Mutations in a minibinder designed against bacterial thioredoxin

Target, bacterial thioredoxin: MSVFSITNNNYHEEVVASGKPVLLDFWAPWCGPCKKLSPVVDKIAEENPHIKVGKVNVEEQRELAEKFHIMSIPALVLMKEGKAVASSVGVKPQAAIEKMLNS

Starting binder, 91 residues: MSERDRRRLERLLEELAELIPELNAADMELSPELQREFLRVLRRYRRRIRDRRVRSAIERRAEALENGEIEAVYQAAYYLRMLYARAVEAQ

Computed backbone of the complex, before any changes:
């Protein structure tokens, strides 16, 4: 299962034109809570091959973070067919994220 | 945003960046001492910066932090960095 780094350059191909749901993970290198969430997201990618995971570094991809109106990190956004259908803010246990994926 | 406020915002971000590693090392537990340090920094720059958006953002995060809301630290760092980046890009 692939975890992709999402940038302005590959966003359309990897997210909008994706044939699968995409879970976006907005993070920054200085963000302690983001680092706690990262292994949980990686495990979800391994256990859910029908979903892509895309990680967006908000220090490098400010335009994308602004496009999604990200006001706090970590933030997760579930994309289906190029549209945001669910989101969460903060560190969440795996079960909560999986519940969001099935909504 | 004036150049003076932009430089003050830059310094605020630097001070937050110096404190955030301590919070990360504490596994996001906000000790009274660390809380006081973050509040001292936020309030100093709230008094010095004139830009109303920046002042409002600082005030909201300081209020949340007074109430023990740990996320306010990371929210402040994230949102204020976005405001700074916009100010630089508008130059």
């Amino acid at each position: 299962m692939s975890v992709f780094s999402i940038t302005n350059n590959n966003y359309h191909e990897e997210v909008v034109a994706s044939g699968k749901p995409v879970l976006l993970d907005f993070w920054a290198p200085w963000c302690g809570p983001c680092k706690k969430l990262s292994p949980v997201v990686d495990k979800i990618a391994e256990e859910n091959p029908h979903i892509k995971v895309g990680k967006v570094n908000v220090e490098e991809q400010r335009e994308l973070a602004e496009k999604f109106h990200i006001m706090s990190i970590p933030a997760l956004v579930l994309m289906k067919e190029g549209k945001a259908v669910a989101s969460s803010v903060g560190v969440k246990p795996q079960a909560a994220i999986e519940k969001m994926l099935n909504s | 945003m004036s150049e003076r406020d932009r430089r003050r915002l830059e310094r605020l971000l630097e001070e937050l960046a110096e404190l955030i590693p301590e919070l990360n090392a504490a596994d996001m537990e906000l000790s009274p001492e660390l809380q006081r340090e973050f509040l001292r920094v936020l309030r100093r720059y709230r008094r010095r910066i004139r830009d109303r958006r920046v002042r409002s953002a600082i005030e909201r995060r300081a209020e949340a932090l007074e109430n023990g809301e740990i996320e306010a630290v990371y929210q402040a760092a994230y949102y204020l960095r976005m405001l700074y980046a916009r100010a630089v890009e508008a130059q």

All structures and effects on binding were predicted computationally, and none was measured.

The first variant carried N24G, in the binder's first helix, where Asn24 hydrogen-bonded to the backbone of target Trp30 and Gly32. Following this mutation, predicted binding was severely impaired, and the starting binder remained the working design. No reliable pose emerged, plausibly because glycine has no side chain to make those bonds.

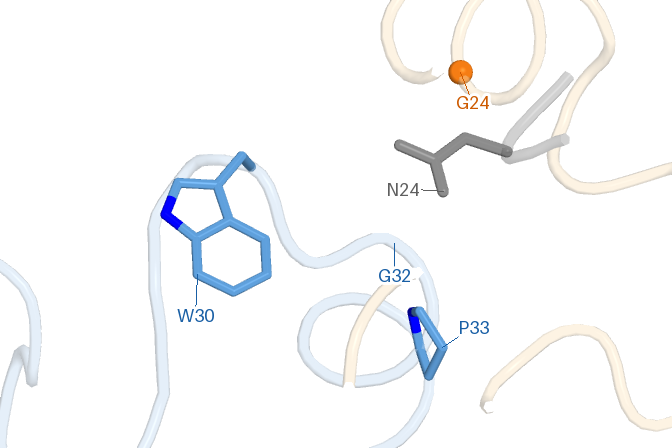
N24G beside target Trp30, Gly32 and Pro33, with the old side chain gray, the new one orange and target residues blue. Dashes in these pictures mark polar contacts in a single prediction; only those that persist from model to model count as bonds in the text.

N24L, M28N and R86S were combined next. Besides Asn24, they replaced Met28, a loop residue lying against target Pro33 and Lys36, and Arg86, which formed a salt bridge from the fourth helix to target Glu66. The set was predicted to be strongly affinity-reducing. Its placement was uncertain; leucine's inability to hydrogen-bond through its side chain was one possible cause.

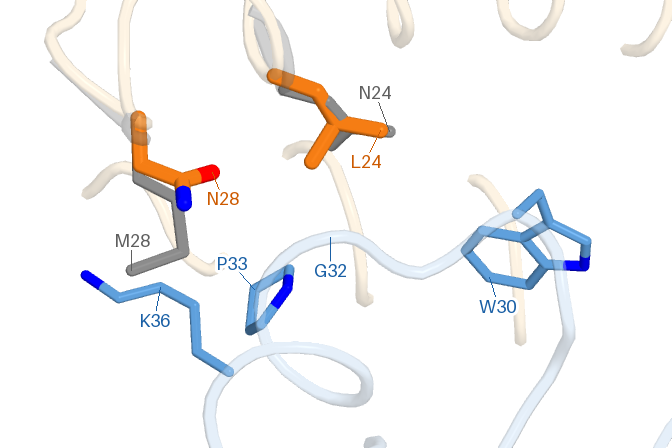
N24L and M28N, overlaid on the earlier pose, with target Trp30, Gly32, Pro33 and Lys36.

Y74L and A85Q altered the fourth helix, where Tyr74 rested on target Trp30 and Pro33, and Ala85 on target Arg62. Our model suggested that the pair greatly hindered recognition. It gave no dependable complex. Leucine may have covered less surface than the flat ring, or glutamine may have crowded Arg62.

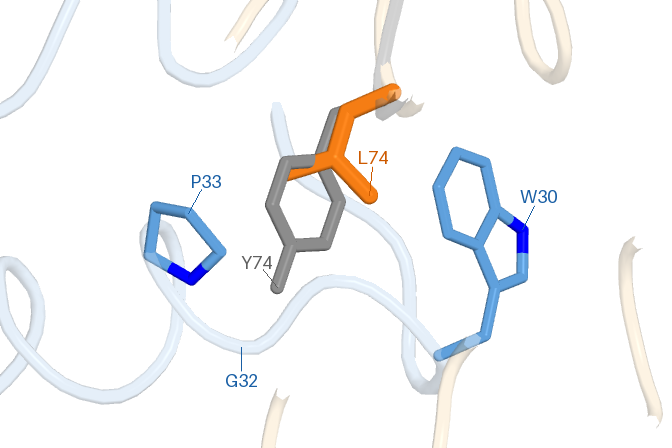
Y74L, overlaid on the earlier pose, with target Trp30, Gly32 and Pro33.

Y74W and A85G instead enlarged the ring facing target Trp30 and Pro33 and removed the methyl group facing Arg62. Following these mutations, modelled binding was again much weaker. The binder could not be placed reliably. Tryptophan may have been too bulky, while glycine tends to destabilize helices.

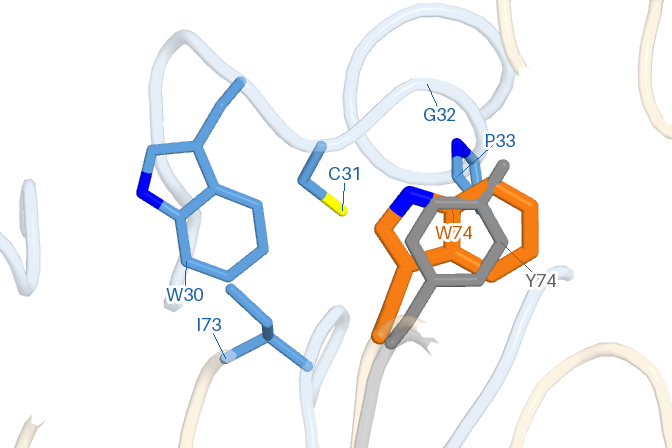
Y74W with target Trp30, Cys31, Gly32, Pro33 and Ile73.

I20L, R81Q and R86I changed Ile20, which grazed target Trp30, Arg81, which lay against it, and Arg86, the partner of target Glu66. The computed effect was strongly affinity-reducing. No pose was trustworthy, although the shorter glutamine may have left Trp30 less covered.

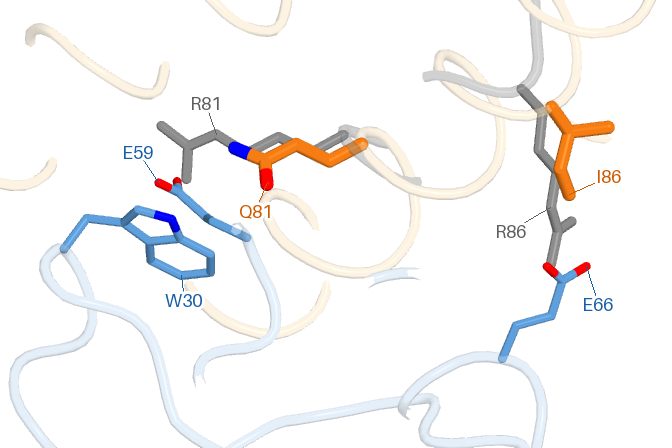
R81Q and R86I with target Trp30, Glu59 and Glu66.

Y79G and E89Y replaced a ring touching target Met71 and an acid paired with target Arg62. Our model suggested that they hindered recognition. The binding geometry was unresolved; a lost charge pair or a glycine within the helix could each have contributed.

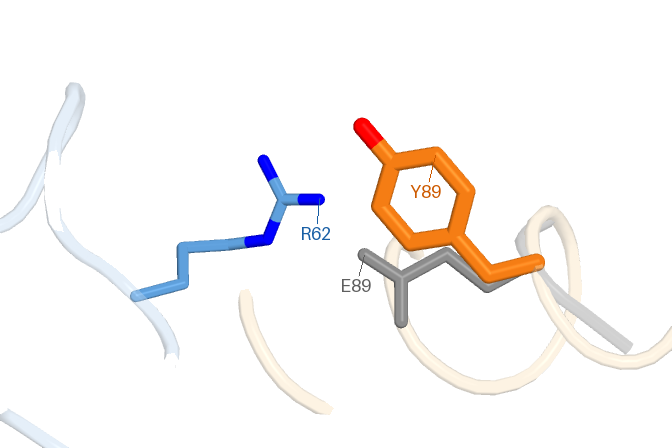
E89Y, overlaid on the earlier pose, with target Arg62.

A77H enlarged an alanine contacting target Trp30, while R86E reversed the charge paired with target Glu66. Following these mutations, predicted binding was essentially unchanged, and the starting binder was retained. His77 still met Trp30, Glu86 made no persistent contact, and binder Glu89 came near the like-charged Glu66. The salt bridge from position 86 thus seemed dispensable, unless histidine offset its loss.

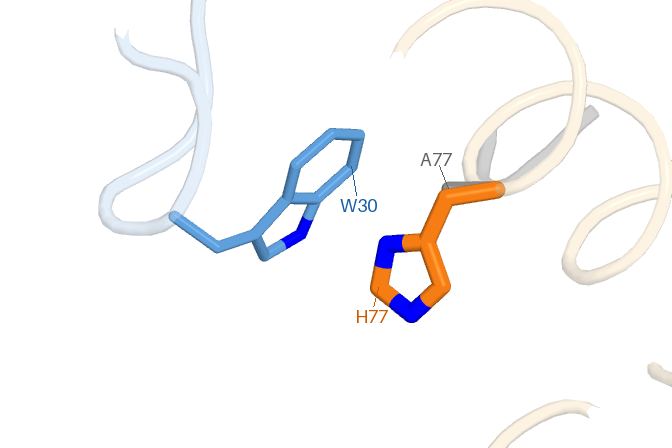
A77H with target Trp30.

M28L, Y78L and R86Q replaced Met28, next to target Pro33 and Lys36, Arg86, next to target Glu66, and Tyr78. This tyrosine touched target Trp30, Val58, Ile70, Met71 and Ile73 and hydrogen-bonded to the Ile70 backbone. The combination was predicted to be affinity-reducing. No convincing pose was found, perhaps because leucine could not fill the broad hydrophobic site that tyrosine had occupied.

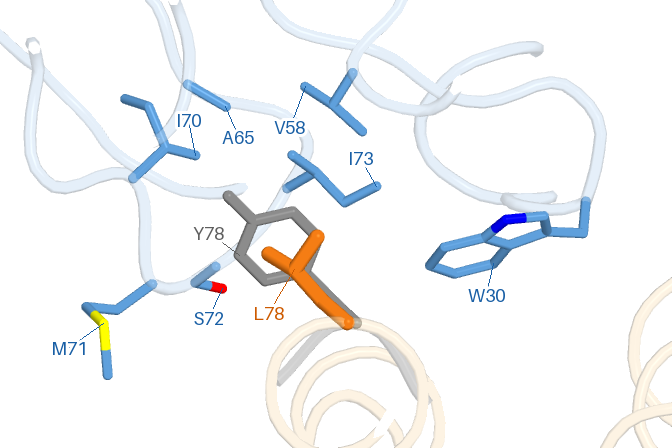
Y78L with target Trp30, Val58, Ile70, Met71 and Ile73.

M28R and R81Q changed the side chains resting on target Pro33 and Lys36 and on target Trp30, respectively. Our model suggested that they severely hindered recognition. The pose was uncertain, but Arg28 would have put positive charge beside Lys36, and Gln81 might have covered Trp30 poorly.

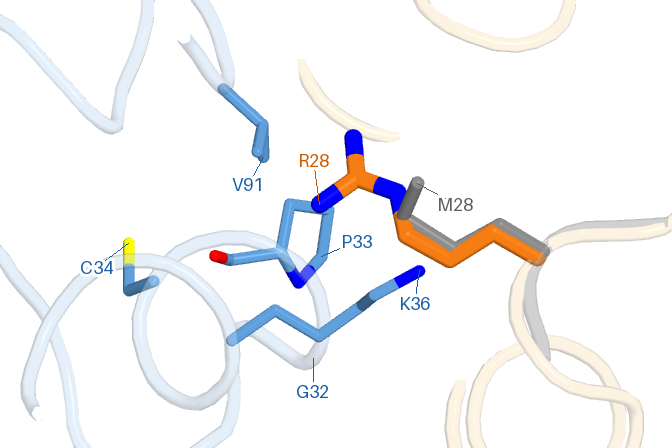
M28R, overlaid on the earlier pose, with target Gly32, Pro33 and Lys36.

Y78V and M82R replaced the tyrosine in the hydrophobic site and a methionine touching target Arg62 and Glu66. Following these mutations, computed binding fell sharply. No reliable complex formed. Valine, small and ill-suited to helices, probably left the site underfilled, although its effect was not isolated.

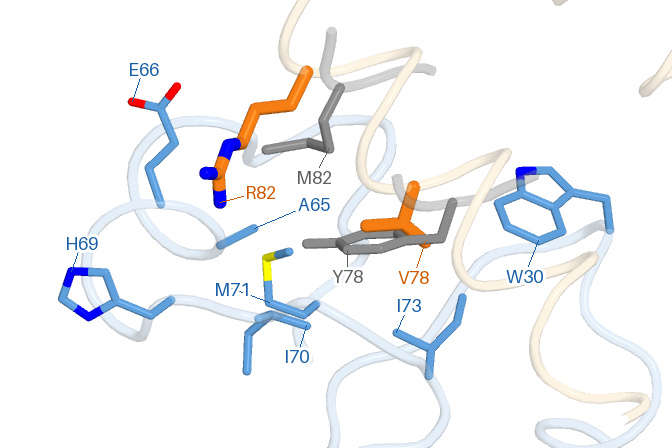
Y78V and M82R with target Trp30, Glu66, Ile70, Met71 and Ile73.

Q75N, A77F and E89D all lay in the fourth helix, where Gln75 brushed target Ser72, Ala77 contacted Trp30 and Glu89 paired with Arg62. The set was predicted to be affinity-enhancing and became the working design. Asn75 settled against Ser72, Phe77 lay on Trp30, and Asp89 kept the salt bridge. Greater burial of Trp30 by the phenyl ring was a plausible benefit, but any of the three could have contributed.

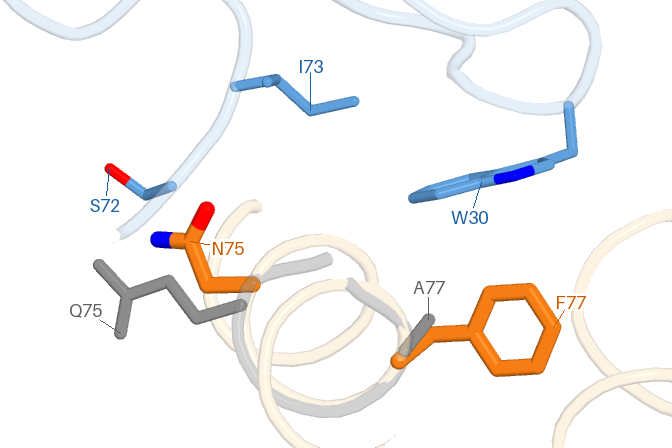
Q75N and A77F with target Trp30, Ser72 and Ile73.

I70V shortened the binder's own Ile70, a fourth-helix residue with no lasting target contact. Our model suggested that it enhanced recognition, and it was carried forward. Val70 also stayed clear of the target, so the contacts did not explain the gain.

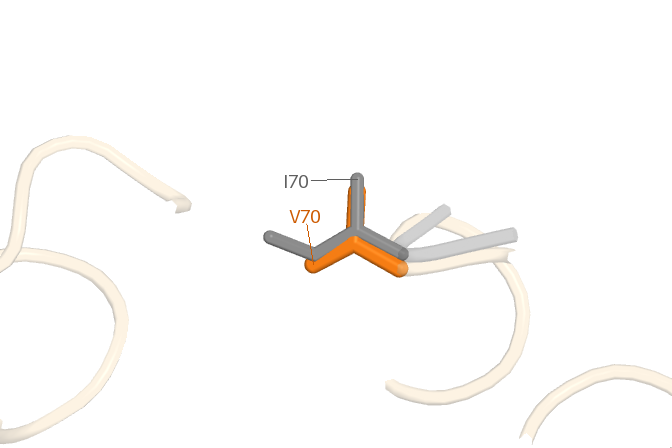
I70V, with no target residue near enough to be drawn.

M28L and R61F replaced Met28, which by then touched target Gly32, Pro33 and Lys36, and Arg61, a third-helix residue outside the interface. Following these mutations, predicted binding improved, and both were kept. Leu28 preserved those contacts, and Phe61 made none. Binder Ile20 and Arg81 gained packing against target Trp30, and Asn75 bonded to the target Ile73 backbone, while Tyr78 lost touch with target Ser72. The binder may have reseated slightly. Leucine's acceptability here also pointed toward Y78L as the earlier liability.

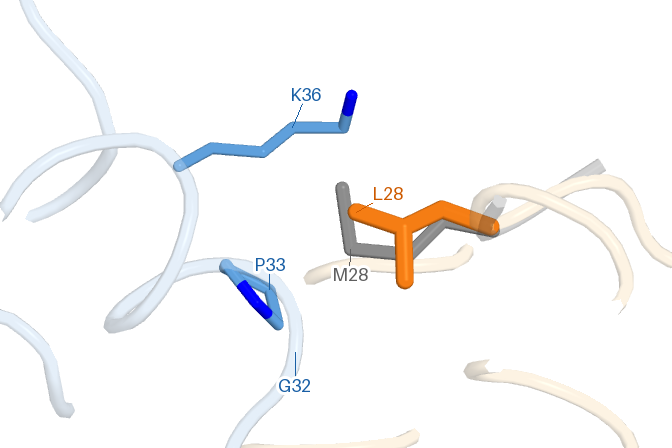
M28L with target Gly32, Pro33 and Lys36.

P21A removed a first-helix proline that made no stable target contact, and M82R replaced a methionine now lying against target Met71. The pair was computed to be affinity-enhancing and joined the working design. Ala21 made no contact either, and Arg82 still rested on Met71. Binder Ile20 loosened from target Trp30, Tyr79 left Met71, and Tyr78 lost its backbone hydrogen bond. These losses did not account for the gain, though alanine may have steadied the helix bearing Asn24.

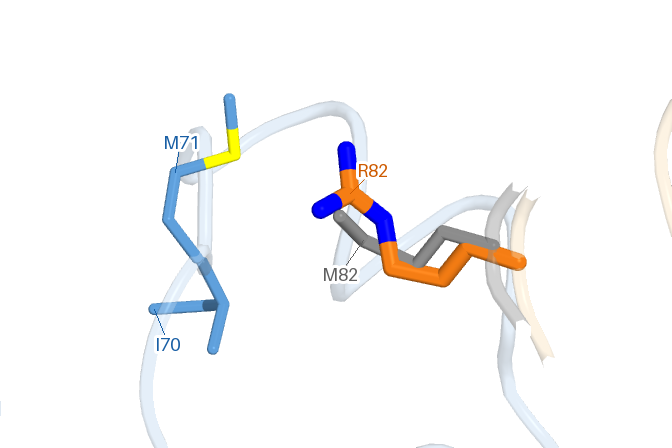
M82R with target Ile70 and Met71.

Y74F removed the hydroxyl from a ring spanning target Trp30, Cys31, Gly32 and Pro33. The accompanying R81N shortened an arginine that lay on target Trp30 and Glu59 and formed a salt bridge with the latter. Our model suggested that they greatly hindered recognition. Phe74 kept the ring's contacts, but Asn81 lost its hold on the target. Binder Arg82 also left Met71, while Tyr78 regained its hydrogen bond. Losing the arginine's reach and charge seemed the likelier cause.

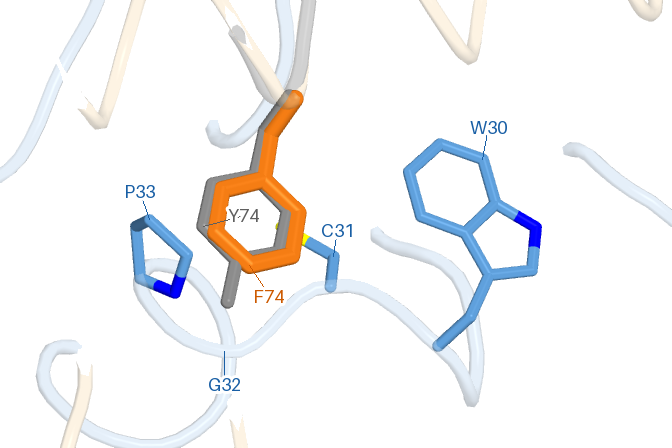
Y74F with target Trp30, Cys31, Gly32 and Pro33.

E71Q neutralized a binder glutamate touching target Pro33, and Y78D put an acid in place of the ring among target Trp30, Val58, Ile70, Met71 and Ile73. Following these mutations, modelled binding was severely impaired. Asp78 retained only Trp30 from that site and sat near the like-charged target Glu59. Gln71 bonded to the target Ile73 backbone, and Asn75 switched from that backbone to Ser72. Lost hydrophobic packing and charge repulsion probably outweighed the new bonds.

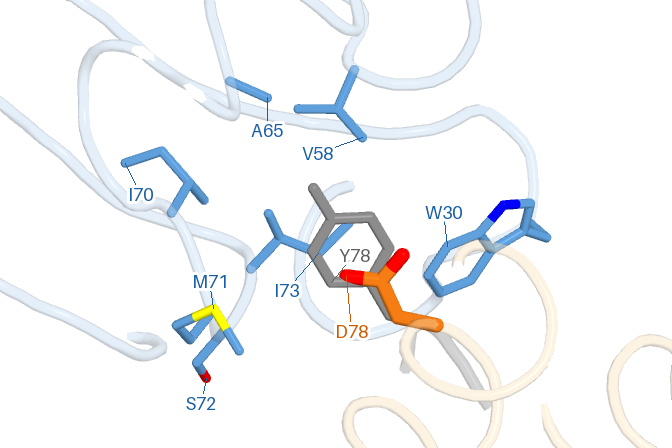
Y78D with target Trp30, Val58, Ile70, Met71 and Ile73.

N24F, N75S and F77A replaced Asn24, bonded to the target backbone at Trp30 and Gly32, Asn75, bonded to it at Ile73, and Phe77, which lay on Trp30. The prediction for this set was strongly affinity-reducing. As with the other replacements of Asn24, no dependable pose emerged, consistent with a need for its amide, although the other two mutations may have added to the loss.

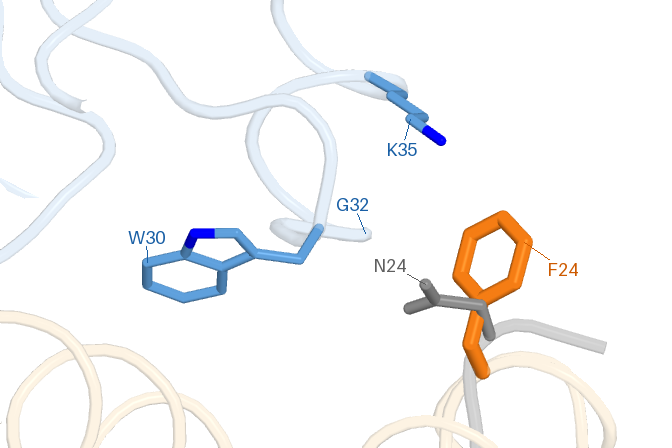
N24F with target Trp30, Gly32 and Lys35.

I20S and N75S introduced serine for an isoleucine skimming target Trp30 and an asparagine that touched Ser72 and bonded to the Ile73 backbone. Our model suggested that they markedly hindered recognition. Ser20 still skimmed Trp30, and Ser75 touched Ser72 but lacked the bond. Binder Tyr78 and Arg82 bonded to the target Ile70 backbone, Tyr79 replaced Arg82 against Met71, and Tyr74 left Gly32. Serine may have been too short at position 75, or may have weakened the binder's own packing at position 20.

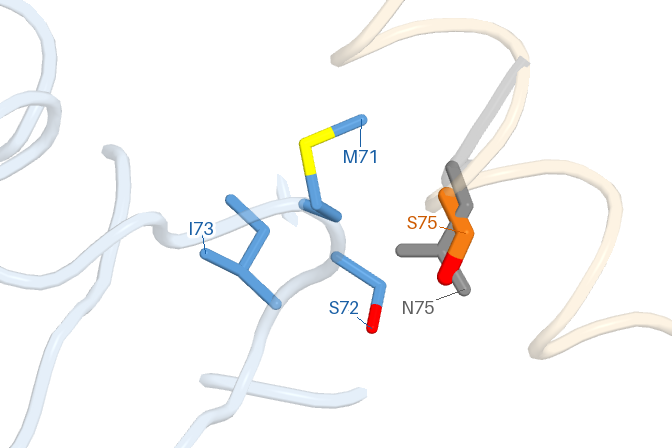
N75S with target Met71, Ser72 and Ile73.

D27E, R81E and D89E placed glutamate at three positions that formed salt bridges with target Lys36, Glu59 and Arg62, respectively. Following these mutations, predicted binding dropped steeply, and the working design was left unchanged. Glu27 lost Lys36. Glu81 gave up Trp30 and approached the like-charged Glu59, while taking over Arg62 from position 89, whose glutamate lay near target Glu66. Binder Arg82 gained a bond to the target Ile70 backbone. Repulsion and poorer coverage of Trp30 were plausible causes.

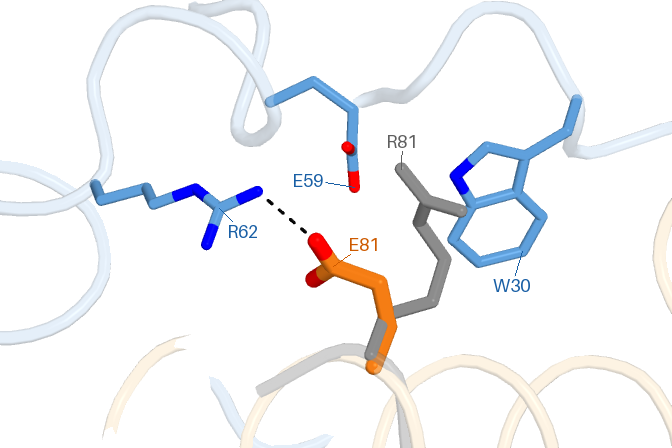
R81E with target Trp30, Glu59 and Arg62.

The best design carried P21A, M28L, R61F, I70V, Q75N, A77F, M82R and E89D. It was predicted to bind far better than the starting binder, with a confidently modelled interface.

Final binder: MSERDRRRLERLLEELAELIAELNAADLELSPELQREFLRVLRRYRRRIRDRRVRSAIERFAEALENGEVEAVYNAFYYLRRLYARAVDAQ

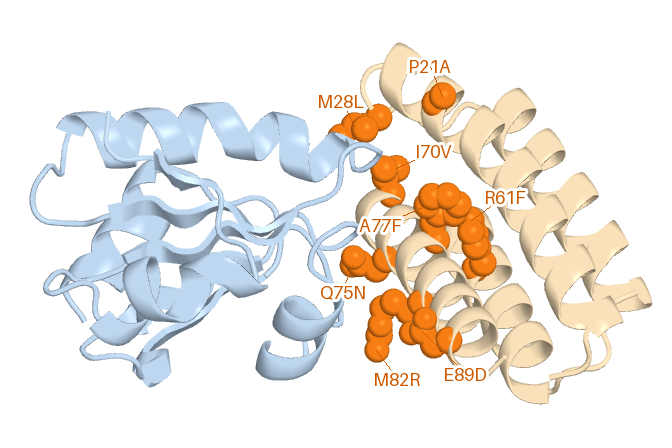
The final complex, with the target pale blue, the binder pale orange and side chains differing from the start as orange spheres.

The predictions favored a binder that surrounded target Trp30 with large side chains: Tyr74, Phe77, Tyr78 and Arg81. Tyr78 also filled the site formed by target Val58, Ile70, Met71 and Ile73, while Tyr74 and the hydrophobic Leu28 covered target Gly32 and Pro33. Amides at binder positions 24 and 75 suited the exposed target backbone at Trp30, Gly32 and Ile73. Complementary charges completed the interface, with binder Asp27 facing Lys36, Arg81 facing Glu59 and Asp89 facing Arg62. Arg82 was accommodated against target Met71, and the small Ala85 against Arg62.

The predictions disfavored replacing Asn24, putting smaller or acidic residues at positions 78 and 81, exchanging Tyr74 for leucine or tryptophan, and shortening Asn75 to serine. They also argued against positive charge beside target Lys36 and negative charge beside Glu59. Most of these preferences were inferred from combined mutations; only the predicted cost of N24G and the predicted benefit of I70V were seen in isolation.